The target is a bacterial acetyltransferase.

Target sequence: MTNFIHPSVNLSMVDVGLGIYIQESVIVQASAKLCNNCSIHIGALVAHESVIGESTFIAHAASISGCCEVGSCCFIGTNSTILPRIKIGNYVTIGAGCVVINDIPDYAVVVGNPGKIIRYNKF

Starting binder sequence: SRLKRKLRKIYNKYARKAKKAKSDKKKVKIAKKALKKAAKLLKKSKDPQAKAVLIHIKMFLNPADDPRMKGMDEDVGDQLKSYIDQ

Structure prediction before any mutation:
Amino acid sequence: MTNFIHPSVNLSMVDVGLGIYIQESVIVQASAKLCNNCSIHIGALVAHESVIGESTFIAHAASISGCCEVGSCCFIGTNSTILPRIKIGNYVTIGAGCVVINDIPDYAVVVGNPGKIIRYNKF
Amino acid sequence: SRLKRKLRKIYNKYARKAKKAKSDKKKVKIAKKALKKAAKLLKKSKDPQAKAVLIHIKMFLNPADDPRMKGMDEDVGDQLKSYIDQ
């Protein structure tokens, strides 16, 4: 697995897995952890000490605050905001522009400001 | 991988078609068709990352009532492209 990281992004203080895809203008702060196969798109922010689970997709300009735990296989929508110390489960979808103020269980689909669960993902 | 090669062919074909489309309605119709084809291939994979892409394709194809879910077709396409390229 090969990492595809835009040269403008500094990960020197970050625990970085394999298969990482990162576009330009992304900022990942110290002590964050990016698990395998994460994809982080243009202008997104991952603040200090936050953990991003395997295969999670972070869309344009999404902002994940400090000390968050984001599960595996999530979809974090464009320009969404996750408040500090939030725990997000696995297979969660956060809609564009959503502001998440509470912990989110597995499979939830969350939209709005403040974020509300509107349904659950199914296979 | 063979799956990613097939997905890339689908992505490239429909990206070219979408570029030629004259309206946003046609572009969305083309994207939905591409995503339906991609979903059929992804269903065959046990890869957790392919499973994640499949879930979000299904979410887009069956949108919630919230209007903000309507605009996520580009993000789902970007997720698929990232998967193909990784």
């Amino acid at each position: 697995m090969t990492n595809f990281i835009h040269p403008s992004v500094n990960l020197s203080m970050v625990d970085v897995g394999l298969g990482i895809y990162i576009q330009e203008s992304v900022i990942v702060q110290a002590s964050a952890k990016l698990c395998n196969n994460c994809s982080i798109h243009i202008g997104a922010l991952v603040a200090h000490e936050s953990v991003i689970g395997e295969s999670t997709f972070i869309a344009h300009a999404a902002s994940i605050s400090g000390c968050c735990e984001v599960g595996s296989c999530c979809f974090i929508g464009t320009n969404s905001t996750i408040l500090p110390r939030i725990k997000i489960g696995n297979y969660v979808t956060i809609g564009a522009g959503c502001v998440v103020i509470n912990d989110i269980p597995d499979y939830a689909v969350v939209v709005g400001n403040p974020g509300k669960i509107i349904r659950y993902n199914k296979f | 991988s063979r799956l990613k090669r097939k997905l890339r062919k689908i992505y490239n074909k429909y990206a070219r078609k979408a570029k030629k489309a004259k309206s946003d309605k046609k572009k969305v119709k083309i994207a939905k068709k591409a995503l339906k084809k991609a979903a059929k291939l992804l269903k065959k994979s046990k890869d957790p990352q392919a499973k994640a892409v499949l879930i979000h394709i299904k979410m887009f194809l069956n949108p919630a009532d919230d209007p903000r879910m309507k605009g996520m077709d580009e993000d789902v396409g970007d997720q698929l492209k990232s998967y193909i390229d990784q």

All structures and binding effects described here come from computational prediction, not laboratory measurement.

Problem: In the starting binder, the first parent sequence, Met69 packs against target Val109 and Val111, and Met72 against target Phe75 and Gly95. Does M69K + M72Q weaken the predicted interaction?

Solution: Yes, the modelled interaction weakens, so the parent sequence stays. No reliable pose emerges, but polar side chains probably suit this hydrophobic patch poorly.

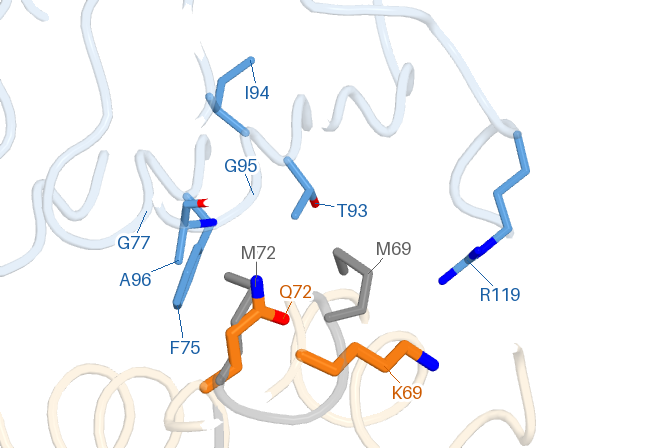
M72Q and M69K near target Phe75, Gly95 and Arg119, with old side chains gray, new ones orange and target residues blue. Throughout, dashed lines are the polar contacts of just the one model drawn; the text counts only contacts that most of the models share.

Problem: Binder His56 hydrogen-bonds to target Thr93 and touches Cys74 and Phe75; binder Arg68 touches target Gly112. Could H56Y + R68S cost some predicted grip?

Solution: Yes, the computed grip loosens, and the candidate is dropped. Its pose is uncertain, though tyrosine may be too large for the histidine's site.

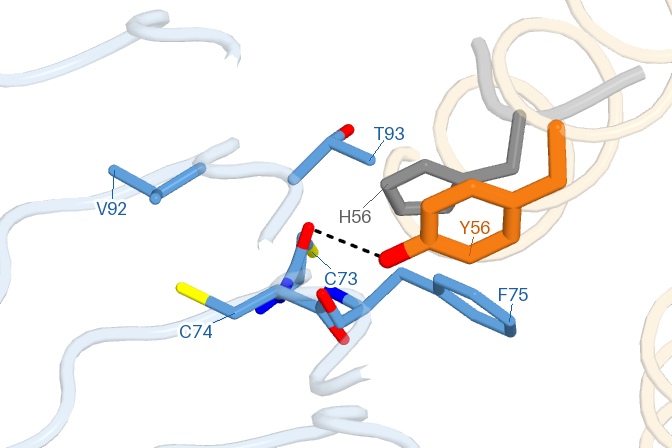
H56Y near target Cys74, Phe75 and Thr93.

Problem: Binder Lys51 touches target Phe123, binder Ala52 touches target Cys73, and binder Asp78 meets target His41, Phe57 and His60. Does K51Q + A52T + D78S give better predicted affinity?

Solution: Yes, far better predicted affinity, and this becomes the parent sequence. The pose shifts, and Gln51 has no lasting contact. Thr52 hydrogen-bonds to target Ser55, Ser78 to target His41, and His56 to the target's Cys74 backbone. Small hydroxyl side chains may seat the helices better, although no replacement is tested alone.

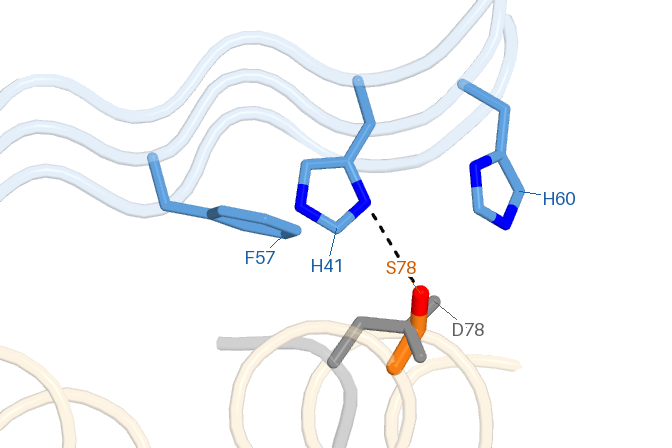
D78S near target His41, Phe57 and His60.

Problem: Binder Met69 now rests on target Gly95 and Val109, and binder Gln79 on target Phe57. Would M69Q + Q79K be preferred in the predictions?

Solution: No, the parent sequence is expected to bind far better. The candidate cannot be placed reliably; losing methionine's hydrophobic packing may contribute.

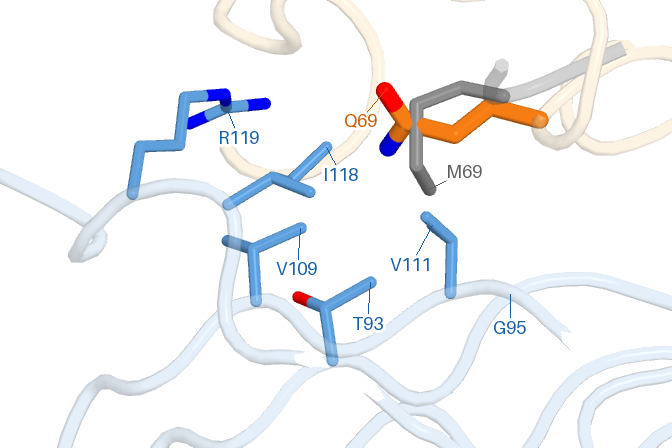
M69Q near target Gly95, Val109 and Val111.

Problem: Binder Thr52 hydrogen-bonds to target Ser55, while binder Gln79 lies against target Phe57. Does T52M + Q79H weaken the modelled interaction?

Solution: Yes, the predicted interaction weakens greatly, and the parent sequence remains. His79 still touches target Phe57. Met52 reaches target Asn37 and Ser55 but lacks a hydroxyl, and binder Ser78 also loses its hydrogen bond. These polar losses may explain the decline.

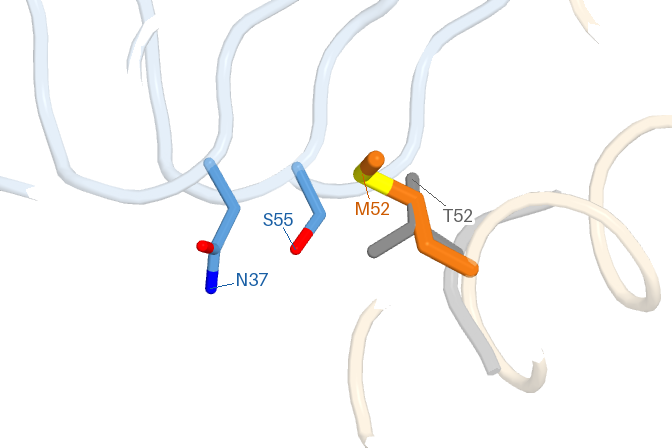
T52M near target Asn37 and Ser55.

Problem: Binder Pro48 grazes target Met1 and Asn37, binder Lys58 lies on target Phe123, and binder Gln86 on target Phe4 and Tyr21. Could P48Q + K58Q + Q86N cost some predicted grip?

Solution: Yes, the computed grip loosens sharply, so none is kept. Gln48 gains hydrogen bonds to target Asn37 and Glu54, Asn86 retains its partners, and Gln58 nearly leaves target Phe123. These contacts do not readily explain so large a loss.

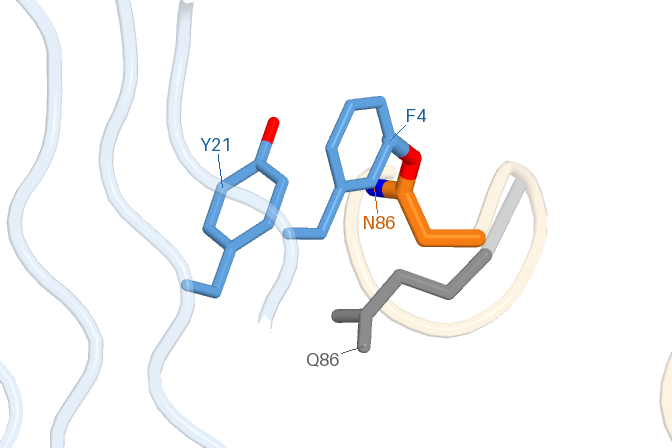
Q86N near target Phe4 and Tyr21.

Problem: Binder Met69 contacts target Gly95 and Val109, and binder Met72 contacts target Phe75 and Thr93. Does M69F + M72E give better predicted affinity?

Solution: No, much poorer predicted affinity; the parent sequence stands. Phe69 packs against target Thr93 and Val109. Glu72 hydrogen-bonds to the target's Ala96 backbone but abandons Phe75, probably a poor trade that brings charge onto a nonpolar surface.

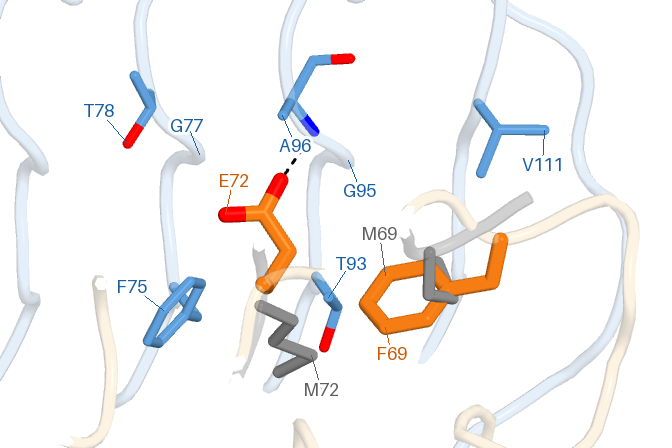
M69F and M72E near target Phe75, Thr93 and Ala96.

Problem: Binder His56 hydrogen-bonds to the target backbone at Ser55 and Cys74, beside Phe57 and Phe75. Binder Arg68 lies on target Val111 and Ile118, near the like-charged Arg119. Would H56D + R68W be preferred in the predictions?

Solution: No, the parent sequence is expected to bind far better. No trustworthy pose results, but aspartate plausibly cannot replace histidine's hydrogen-bond donation and ring packing.

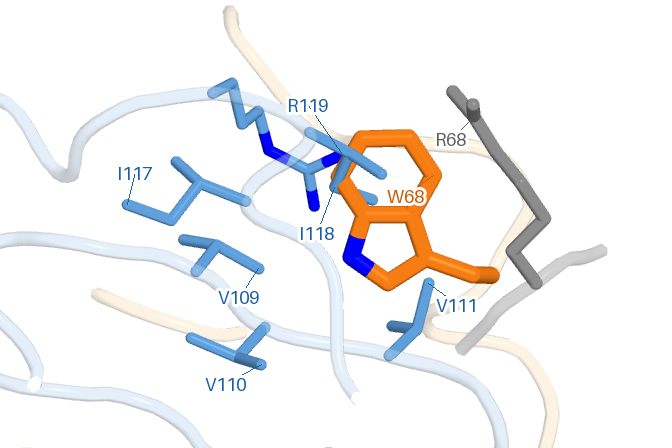
R68W, superimposed on the earlier pose, near target Val111, Ile118 and Arg119.

Problem: Binder His56 bonds to the target backbone, and binder Asp75 to both the backbone and side chain of target Thr78. Does H56V + D75H weaken the predicted interaction?

Solution: Yes, the modelled interaction is much weaker, and both are discarded. In a shifted pose, Val56 touches target Cys73, and His75 touches target Phe57 and Phe75. Both positions lose their hydrogen bonds, which likely anchored the helices.

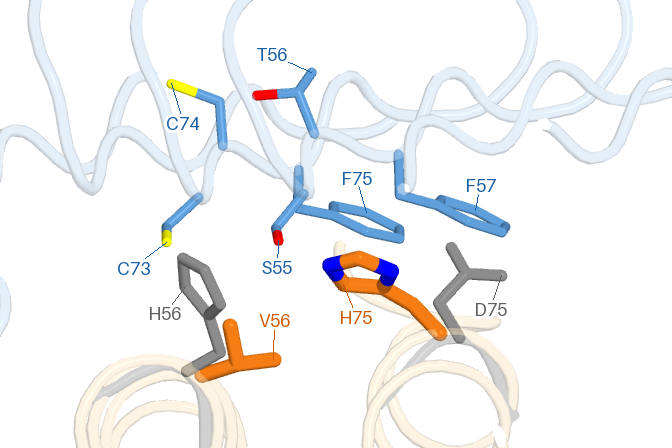
D75H and H56V near target Phe57, Cys73 and Phe75, with the old binder superimposed on the new pose.

Problem: Binder Ala18 has no lasting target contact, binder Ile55 packs against target Cys73, Tyr91 and Phe123, and binder Arg68 against target Val111 and Ile118. Could A18V + I55V + R68E cost some predicted grip?

Solution: Yes, the computed grip loosens, leaving the parent sequence unchanged. Val18 makes no steady contact either, Val55 loses target Cys73, and Glu68 loses target Ile118. Reduced packing may outweigh relief from charge repulsion.

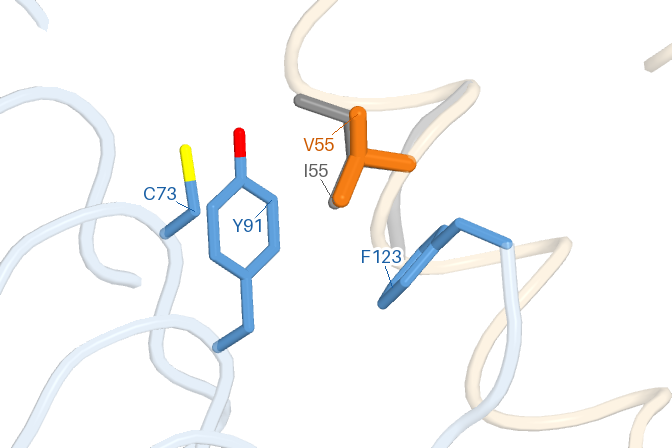
I55V near target Cys73, Tyr91 and Phe123.

Problem: Binder Pro63 touches target Arg119, and binder Ser82 hydrogen-bonds to target Tyr21 and His41. Does P63D + S82A give better predicted affinity?

Solution: Yes, better predicted affinity, making this the parent sequence. Asp63 forms a salt bridge with target Arg119, while Ala82 keeps only its packing on target Tyr21. The charge pairing is a plausible cause, though the replacements are not separated.

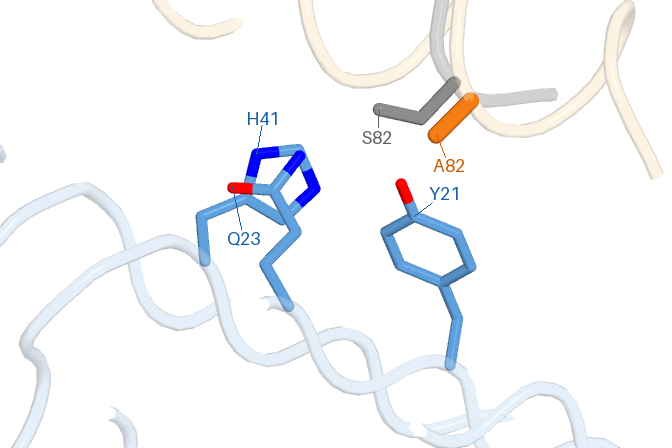
S82A near target Tyr21, Gln23 and His41.

Problem: Binder Met69 touches target Gly95, and binder Met72 touches target Phe75. Would M69D + M72W be preferred in the predictions?

Solution: No, the parent sequence is expected to bind far better. Asp69 forms a salt bridge with target Arg119, and Trp72 trades target Phe75 for Thr93, Gly95 and Val109. Flexible methionines may fit here better than a charge and a rigid ring.

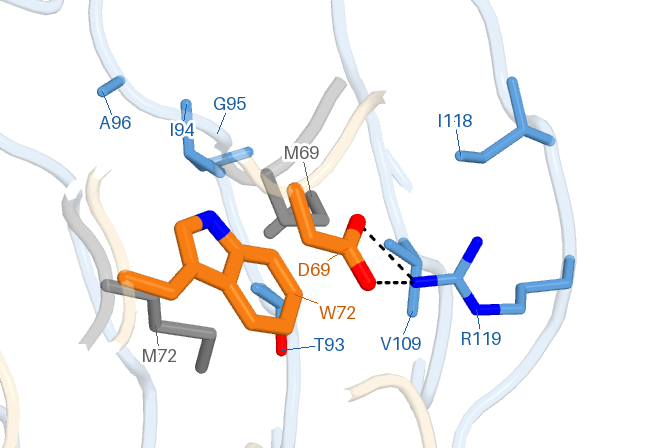
M72W and M69D near target Thr93, Val109 and Arg119.

Problem: Binder Thr52 bonds to target Ser55, and binder Met59 packs against target Tyr91 and Phe123. Does T52S + M59E weaken the modelled interaction?

Solution: Yes, the predicted interaction weakens, so neither carries forward. Ser52 preserves the hydrogen bond, but Glu59 loses target Tyr91. A carboxylate probably suits this aromatic patch poorly.

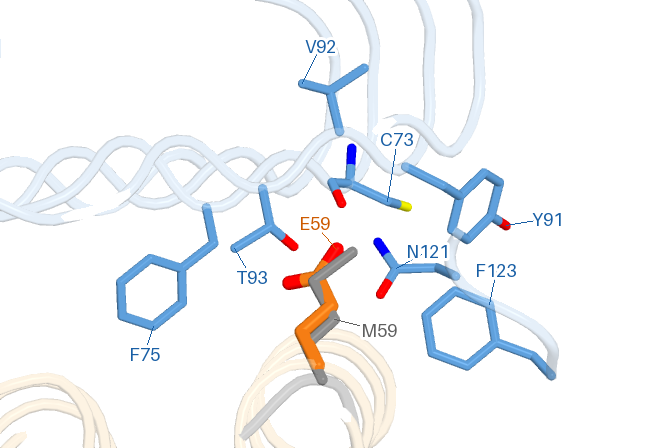
M59E near target Phe75, Tyr91 and Phe123.

Problem: Binder His56 bonds to the target's Ser55 and Cys74 backbone, and binder Asp66 forms a salt bridge with target Arg119. Could H56K + D66E cost some predicted grip?

Solution: Yes, the computed grip loosens greatly, and the candidate is set aside. Lys56 keeps only the bond to target Ser55, and Glu66 loses the salt bridge. Both sites seem to need a particular shape.

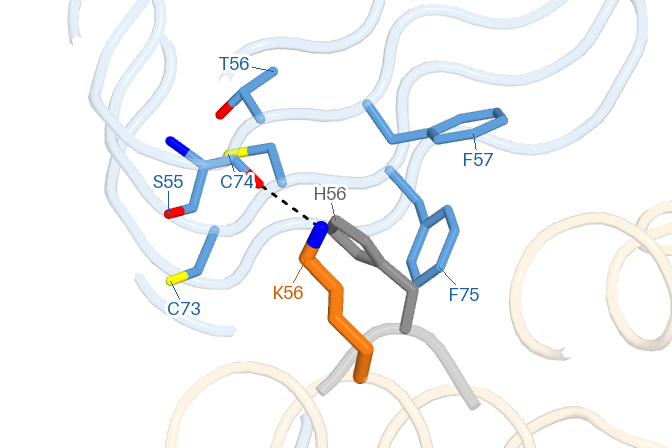
H56K near target Ser55, Cys74 and Phe75.

Problem: Binder Lys58 touches target Phe123, binder Asp66 pairs with target Arg119, and binder Gln79 touches target Phe57. Does K58L + D66A + Q79V give better predicted affinity?

Solution: No, far poorer predicted affinity; the parent sequence holds. The pose is unreliable, but alanine cannot form the salt bridge, and valine may be too short at 79.

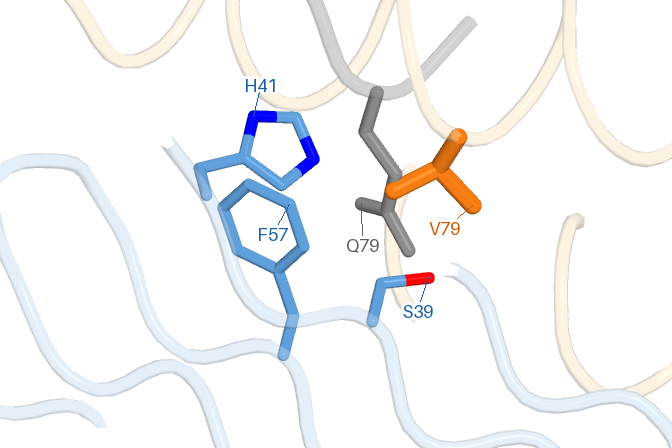
Q79V near target Ser39, His41 and Phe57.

Problem: Binder Asn62 hydrogen-bonds to the target's Lys122 backbone, and binder Gln79 rests on target Phe57. Would N62Q + Q79R be preferred in the predictions?

Solution: Yes, it is expected to bind better and becomes the parent sequence. Gln62 keeps the hydrogen bond, while Arg79 spans target Phe57 and Ser39. Arginine's long reach and flat tip may help. Charge alone is a doubtful explanation, since the candidate carrying Q79K fared badly.

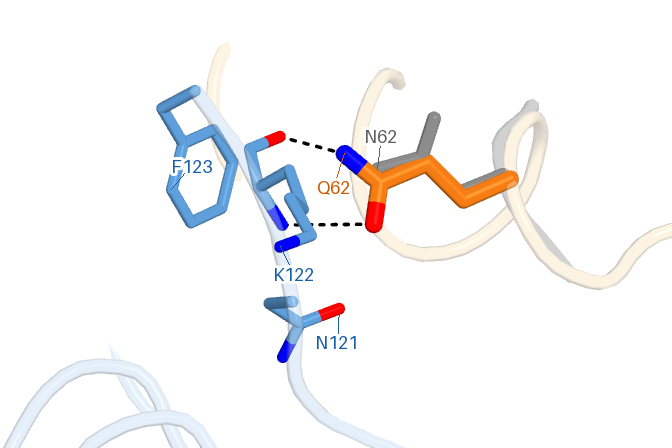
N62Q near target Asn121, Lys122 and Phe123.

Problem: Binder Gln49 hydrogen-bonds to the target's Gly19 backbone, and binder Val76 touches target Phe75. Does Q49H + V76A weaken the predicted interaction?

Solution: No, the modelled interaction is essentially unaffected, and the parent sequence is retained. His49 touches target Asn37 instead, and Ala76 still meets target Phe75, suggesting tolerance at both positions.

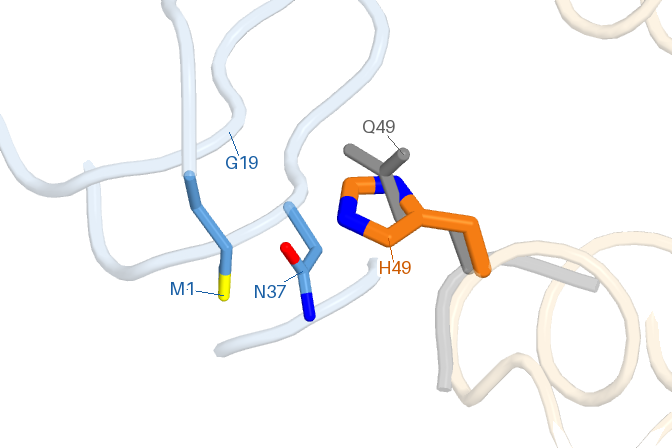
Q49H near target Met1, Gly19 and Asn37.

The best design carries K51Q + A52T + N62Q + P63D + D78S + Q79R + S82A. It has a confidently modelled interface and is predicted to bind far better than the start.

Final binder sequence: SRLKRKLRKIYNKYARKAKKAKSDKKKVKIAKKALKKAAKLLKKSKDPQAQTVLIHIKMFLQDADDPRMKGMDEDVGSRLKAYIDQ

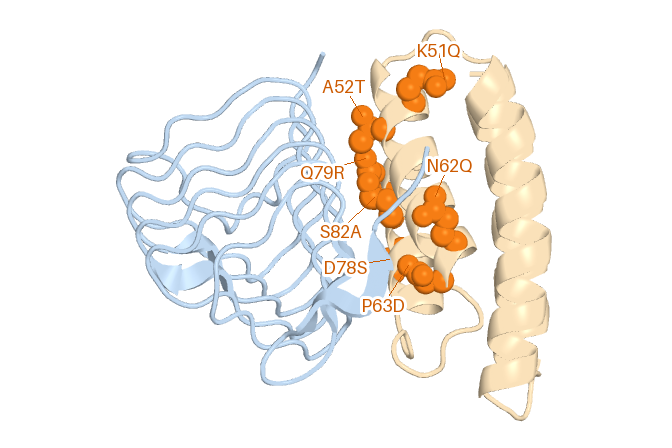
The final complex, with the target pale blue, the binder pale orange and side chains that differ from the start as orange spheres.

With the caveat that every candidate combines replacements, the predictions favor hydrophobic packing held in place by well-fitted polar contacts. Binder Ile55 and Met59 cover target Tyr91 and Phe123, while binder Met69 and Met72 cover target Val109, Phe75 and Gly95. The favored polar anchors are a small hydroxyl side chain at 52 for target Ser55, histidine at 56 for the target backbone, and aspartate at 75 for target Thr78. Aspartates at 63 and 66 suit target Arg119, and arginine at 79 suits target Phe57. The predictions disfavor candidates that put charged or polar groups in place of the interface methionines, replace binder His56, or shorten binder Ile55, and an added hydrogen bond or salt bridge does not guarantee a gain.